Researcher: The target is Proteasome chaperone 3 from Ogataea.

Target sequence: MFSTSYREKTVQLDGHEVKCSVLDFADKQIISLSRDGELDVTYDLQTRPLAVEGSGTQVPTVLIGGNLKTQVLAGQIGQSISKNTILNTSGKFFAKSEPADEDHELLVELVALVKTVLQSQPA

Starting minibinder: NEEEEEEEKIVAALLEILRSAVKEAAKEYKKNGTLNPVRAVRKFIRFLSEGIDDEIVLKLLFQVRRELAGDDDDVEEFFKELFKNQ

Co-folded model of the target and the binder:
Amino acid sequence: MFSTSYREKTVQLDGHEVKCSVLDFADKQIISLSRDGELDVTYDLQTRPLAVEGSGTQVPTVLIGGNLKTQVLAGQIGQSISKNTILNTSGKFFAKSEPADEDHELLVELVALVKTVLQSQPA
Amino acid sequence: NEEEEEEEKIVAALLEILRSAVKEAAKEYKKNGTLNPVRAVRKFIRFLSEGIDDEIVLKLLFQVRRELAGDDDDVEEFFKELFKNQ
């Protein structure tokens, strides 16, 4: 069928099931980061910041859905990828549109989970 | 065996991802009437087709169409647009 590997990790965060999975192809990957099994936001993450060195965080391209907070999450995940990536995630991680104190810690925990899965060995 | 179980997990994950993307894109298409969600799914399909067999991608896409068509006739309008001039 294909040269594809699959990795996943599930954790409990604040009473919700959070699952990160990576479908790893030769030259690209799909990262899914769901909350209680929900995925409703899709981003295209590029690995080439060369033309924008020193300009700060690269802006992910929204494909489906999206909001400011998931765009921040996608931007931080984009700093950890080594190949072109589609990120699927859930807008429900960040229920409020206005900034909240718990957003920062949640963001850090989600990025850490994604990094853990990206660094794990393929099954 | 373990290789067949791994492939089944990969196929199931692909189906779930594609279903979720198409479902949300169809909602946006219905609400907004713009082609952005259609172009997003075409890009996603192209992304998949570069990594796996086109025949498998099409089979998964047809399965998504069947699953979602039972929910809402408006999803068919999205699929008609998705396949237009392809």

Modeller: All structures and effects discussed here come from prediction, and real binding may differ.

Researcher: How does the binder fare with E6->L in helix 1 and L48->I in helix 2?

Modeller: The calculation has no preference between this mutant and the start, which remains the reference. E6 hydrogen-bonds to the backbone of target Y6, whereas leucine only grazes that residue, so the bond seems dispensable. Either side chain at 48 just brushes target I30.

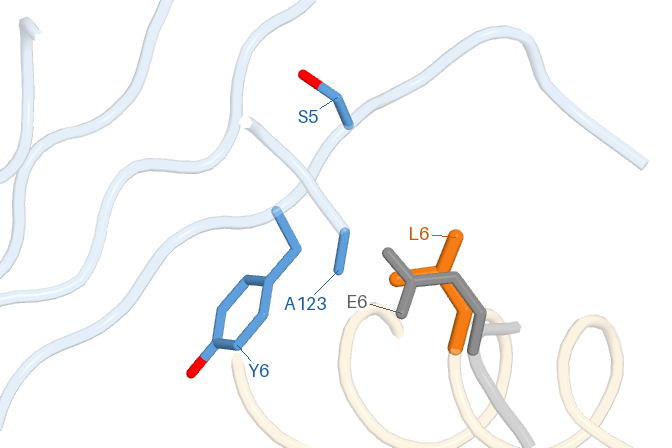
E6->L near target S5, Y6 and A123, with the old side chain gray, the new one orange and target residues blue. These views use one predicted model apiece and draw its polar contacts as dashes; some don't hold up in repeat predictions, and the text doesn't count them.

Researcher: What about E24->S in helix 1 with K43->Y in helix 2?

Modeller: This mutant is favored by the calculation and becomes the reference. K43 forms a salt bridge with target D44. Tyrosine hydrogen-bonds to D44 instead and also packs against it and target L63 and I86, so it suits a mixed polar and hydrophobic patch. S24 still rests on target D40, without the glutamate's like charge. Either mutation could contribute.

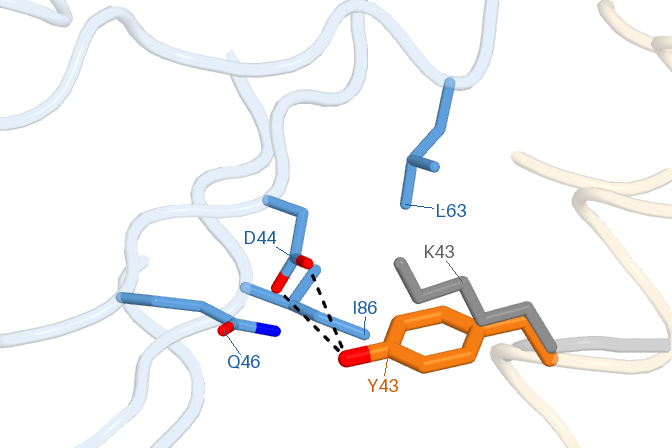
K43->Y with target D44, Q46, L63 and I86.

Researcher: And E6->V together with Y43->N?

Modeller: The calculation strongly disfavors them. Asparagine keeps no steady contact where tyrosine reaches target D44, L63 and I86, and binder S24 comes away from target D40. Position 6 has little contact before or after, so the shorter residue at 43 is the likelier cause.

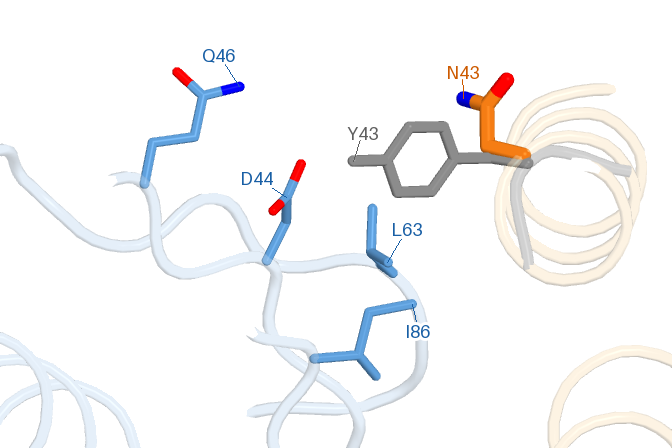
Y43->N with target D44, Q46, L63 and I86.

Researcher: What does A21->M do in helix 1?

Modeller: It is favored by the calculation and joins the reference. Alanine hardly reaches target I64, while methionine lies against both I64 and T42. Its long, flexible, nonpolar side chain probably fills unused space, outweighing the packing lost between binder I17 and target I30 and between binder F47 and target T85.

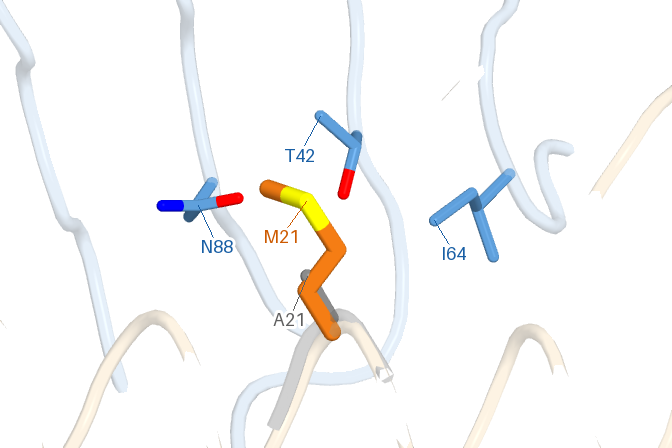
A21->M with target T42, I64 and N88.

Researcher: How about I10->V, earlier in that helix?

Modeller: The calculation is indifferent, so I10 stays. Valine covers the same target residues, F2, T4 and L23, suggesting that a slightly smaller branched hydrophobe serves equally well.

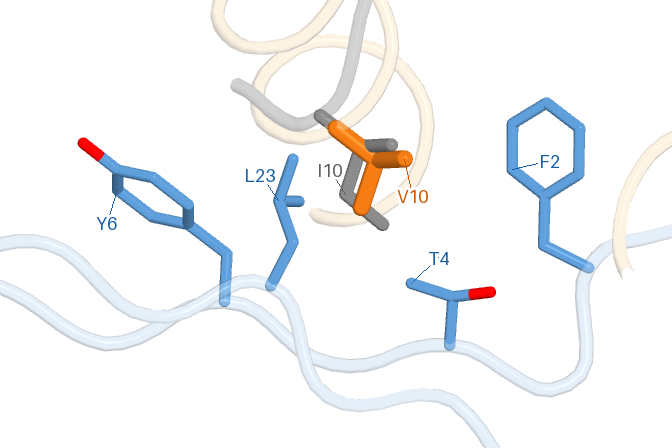
I10->V with target F2, T4, Y6 and L23.

Researcher: What happens with I17->L in helix 1 and F47->L in helix 2?

Modeller: That pair is disfavored by the calculation. F47 packs against target K28, Q29, I30 and I86, and its backbone hydrogen-bonds to K28. Leucine retains only the packing on K28 and I86, and binder Y43 also loses target I86. L17 settles closer to target I30 and N88 than isoleucine does. The thinner contact around 47 may be responsible, though the mutations aren't separated.

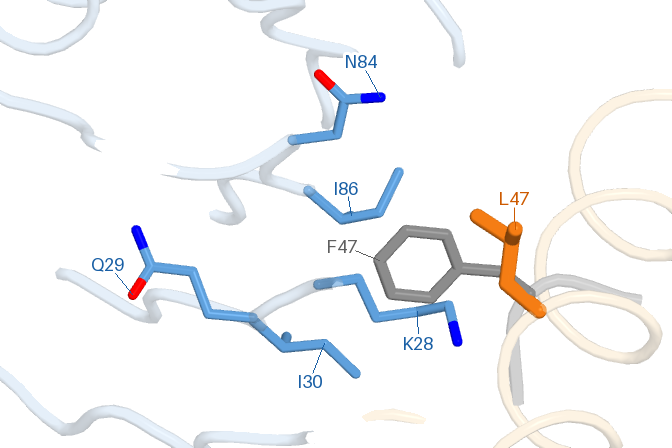
F47->L with target K28, Q29, I30, N84 and I86.

Researcher: And E28->T in helix 1 with F47->T?

Modeller: These are neither favored nor disfavored, and the reference stands. T28 gives up the glutamate's hydrogen bond to the backbone of target G65. T47 loses target Q29 and the bond to K28, but packs against target F25, K28, I30 and I86. Helix 1 contacts also shift, which may compensate. A ring at 47 is apparently not essential in this combination.

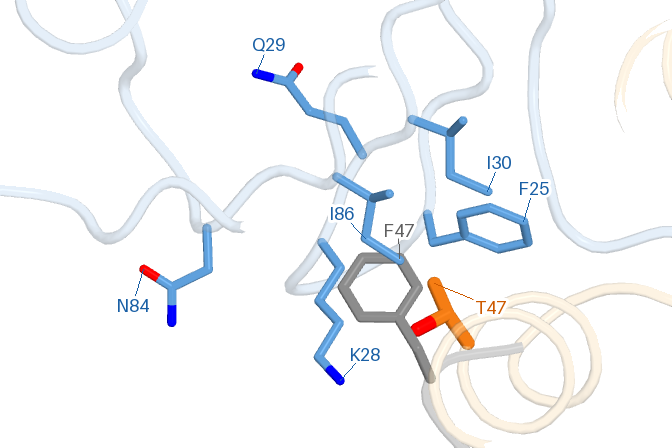
F47->T with target F25, K28, Q29, I30, N84 and I86.

Researcher: What of A25->M in helix 1 with F47->M?

Modeller: The mutant is heavily disfavored by the calculation. Like leucine, M47 holds only target K28 and I86, missing the I30 contact that threonine keeps. M25 adds target D40 to alanine's contact with I64, but binder M21 loses I64, and binder I10 and A13 lose target L23. Helix 1 gains polar contacts, evidently without making up the difference. Crowding at 25 and poorer packing at 47 are both plausible causes.

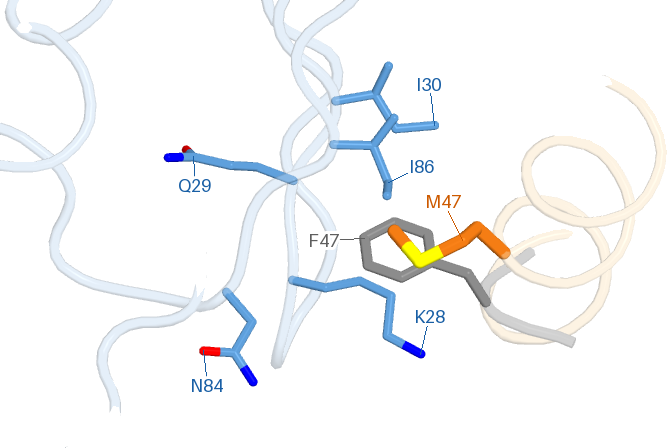
F47->M with target K28, Q29, I30, N84 and I86.

Researcher: Does E7->L in helix 1, paired with L48->I, change things?

Modeller: It comes out even in the calculation, so neither is kept. E7 leans on target F2, but leucine finds no lasting partner, and binder I10, V11 and I52 also lose F2. Meanwhile I48 packs on target F25, which L48 only skims, and binder F47 regains target T85. These gains and losses may cancel.

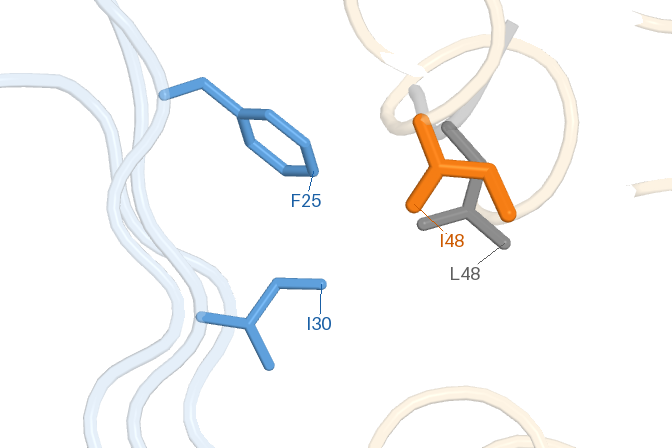
L48->I with target F25 and I30.

Researcher: And F47->Y on its own?

Modeller: The calculation favors neither ring, and F47 remains. Tyrosine preserves the backbone bond to target K28 and the packing on K28, I30 and I86. It adds hydrogen bonds to the backbone of target Q29, N84 and I86, which may only repay the cost of taking a hydroxyl out of water.

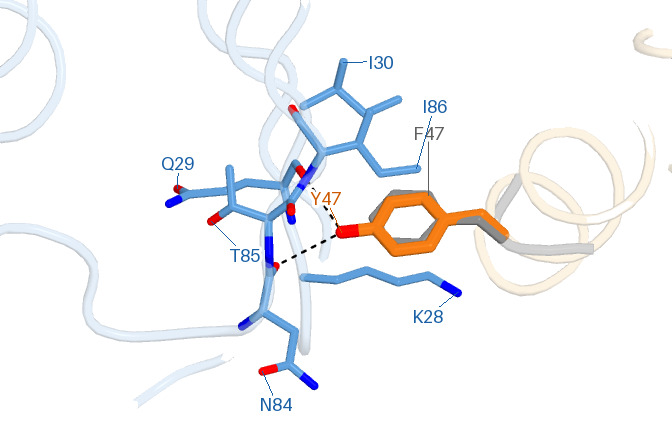
F47->Y with target K28, Q29, I30, N84, T85 and I86.

Researcher: What about K9->E in helix 1 and F44->W in helix 2?

Modeller: Together they are disfavored by the calculation. Position 9 still lies against target Y6, but glutamate brings a negative charge close to target E8. Tryptophan covers the same target I30 and I86 as phenylalanine. Nearby packing grows, while binder A13 loses target L23. Charge repulsion is a reasonable suspect, though the larger ring could also be a poor fit.

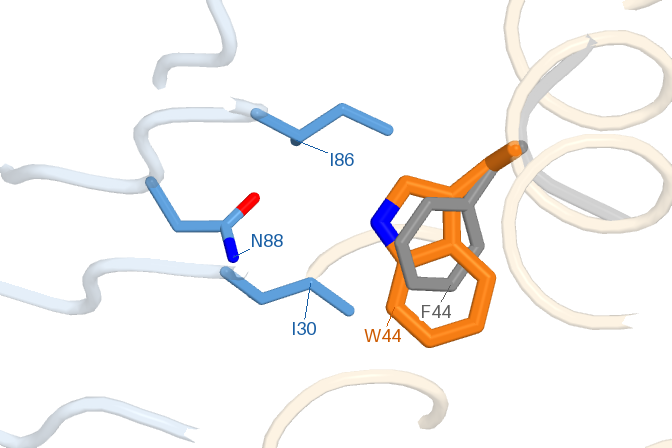
F44->W with target I30, I86 and N88.

Researcher: How does G51->H fare, in the loop after helix 2?

Modeller: It makes no real difference to the calculation and isn't carried forward. Glycine has only glancing contacts, whereas histidine packs on target F25 and hydrogen-bonds to target D27. Binder F47 gains F25 too, but loses its backbone bond to target K28, so this looks like an even trade.

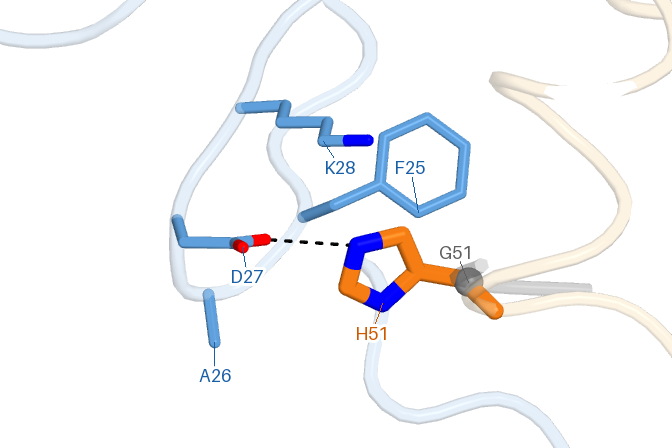
G51->H with target F25, A26, D27 and K28.

Researcher: And E7->W with S20->I, both in helix 1?

Modeller: The calculation disfavors this mutant by a wide margin. W7 makes no stable contact, and target F2 loses binder residues 7, 10, 11 and 56. I20 presses against target L39, which serine scarcely meets. A similar loss around F2 is tolerated in the E7->L mutant, so bulk at 20 may be the problem, although tryptophan cannot be ruled out.

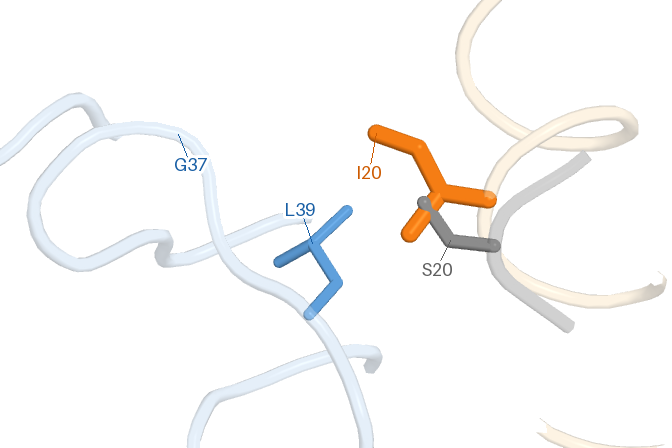
S20->I with target G37 and L39.

Researcher: What about S20->G with E50->P in the loop?

Modeller: This combination is favored by the calculation and becomes the reference. Glycine only skims target L39 and D40, but binder I17 now packs on target S32 and N88, and binder I10 on target Y6, while A13 loses L23. Removing the side chain may let the helix settle differently. Proline gives up E50's salt bridge with target K28, but also removes a like charge near target D27 and may stiffen the loop. The credit can't be divided.

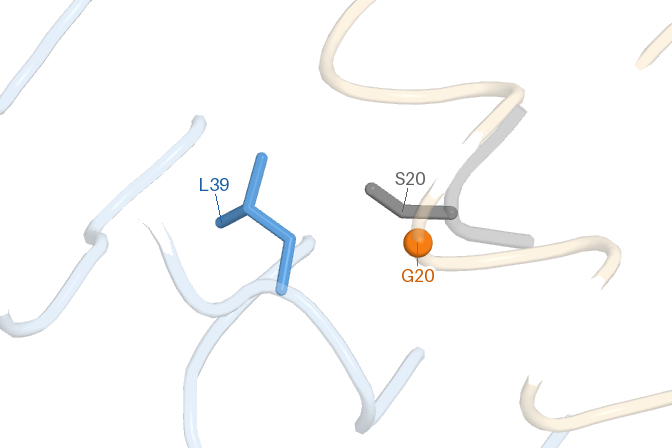
S20->G beside target L39.

Researcher: How do E16->Y in helix 1 and A40->E in helix 2 fare?

Modeller: They are disfavored by the calculation. Tyrosine loses E16's salt bridge with target K19 and only brushes target L39. E40 touches target L63 and I64 as alanine does, but places a charge against hydrophobic side chains, which is usually costly. Either could explain the decline.

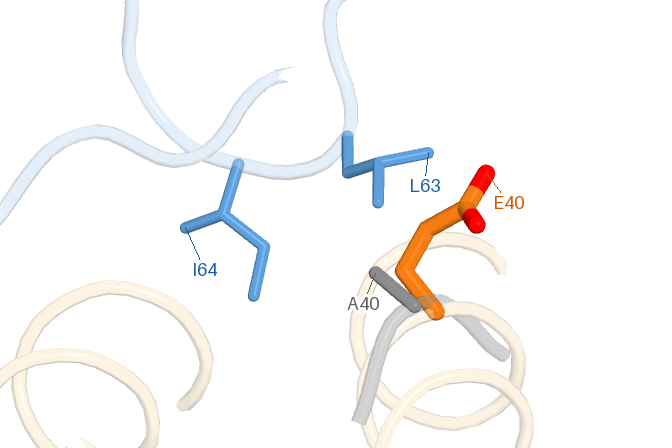
A40->E with target L63 and I64.

Researcher: And E6->K with I17->T?

Modeller: The calculation rates this level with the reference, which is unchanged. At 6, a hydrogen bond to the backbone of target T4 replaces the one to target Y6. T17 keeps isoleucine's packing on target N88 and hydrogen-bonds to target S32 instead of packing on it. Those polar neighbors seem to accept either kind of side chain.

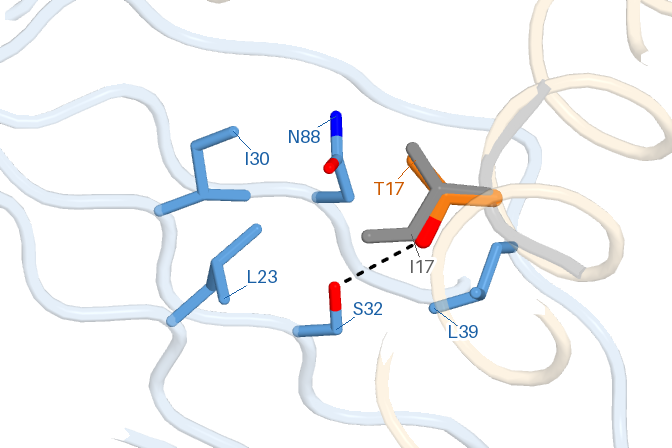
I17->T with target L23, I30, S32, L39 and N88.

Researcher: What about E6->N with E16->R?

Modeller: The calculation again shows no preference, and neither is kept. N6 loses the backbone bond to target Y6. R16 hydrogen-bonds to Y6, but replaces the salt bridge to target K19 with a nearby like charge. That bridge therefore seems replaceable, which makes A40->E the stronger suspect in the E16->Y mutant.

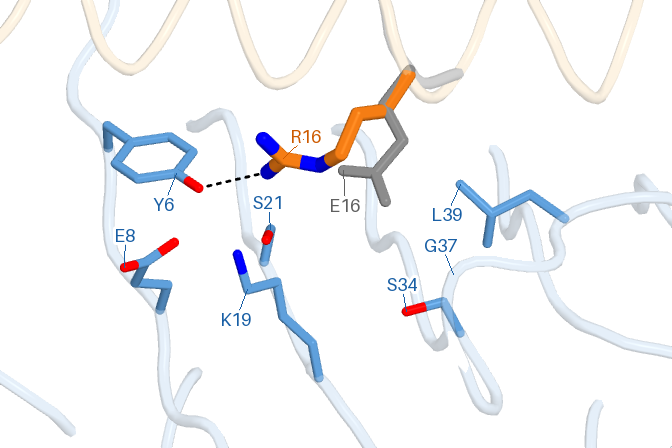
E16->R with target Y6, E8, K19, S21, S34, G37 and L39.

Researcher: Which design is best overall?

Modeller: The one carrying S20->G, A21->M, E24->S, K43->Y and E50->P. The calculation favors it greatly over the start, and its interface is predicted with confidence.

Final sequence: NEEEEEEEKIVAALLEILRGMVKSAAKEYKKNGTLNPVRAVRYFIRFLSPGIDDEIVLKLLFQVRRELAGDDDDVEEFFKELFKNQ

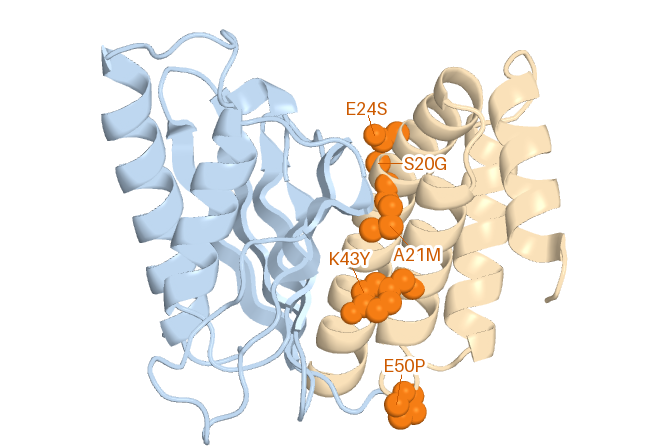
The final complex, with the target pale blue, the binder pale orange and side chains that differ from the start as orange spheres.

Researcher: So what does this target want from a binder?

Modeller: The predictions favor broad nonpolar packing across its strands and adjoining loops. In binder helix 1, that means a branched hydrophobe at 10 against target F2 and L23, and methionine at 21 against target T42 and I64, the only gain traced to a single mutation. The best design has small residues at 20, 24 and 25, while 17 accepts isoleucine or threonine.

In helix 2, they favor tyrosine at 43, spanning target D44, L63 and I86, with alanine at 40 and phenylalanine at 44. Position 47 takes phenylalanine or tyrosine, or threonine in one combination, all of which reach target I30 as well as K28 and I86. Proline at 50 suits the loop alongside G20, and position 6 is permissive.

The choices to avoid are less certain, since each comes from a paired mutant: asparagine at 43, leucine or methionine at 47, added bulk at 20 or 25, tryptophan at 7 or 44, tyrosine at 16, and glutamate at 9 or 40. Extra hydrogen bonds alone need not improve predicted binding.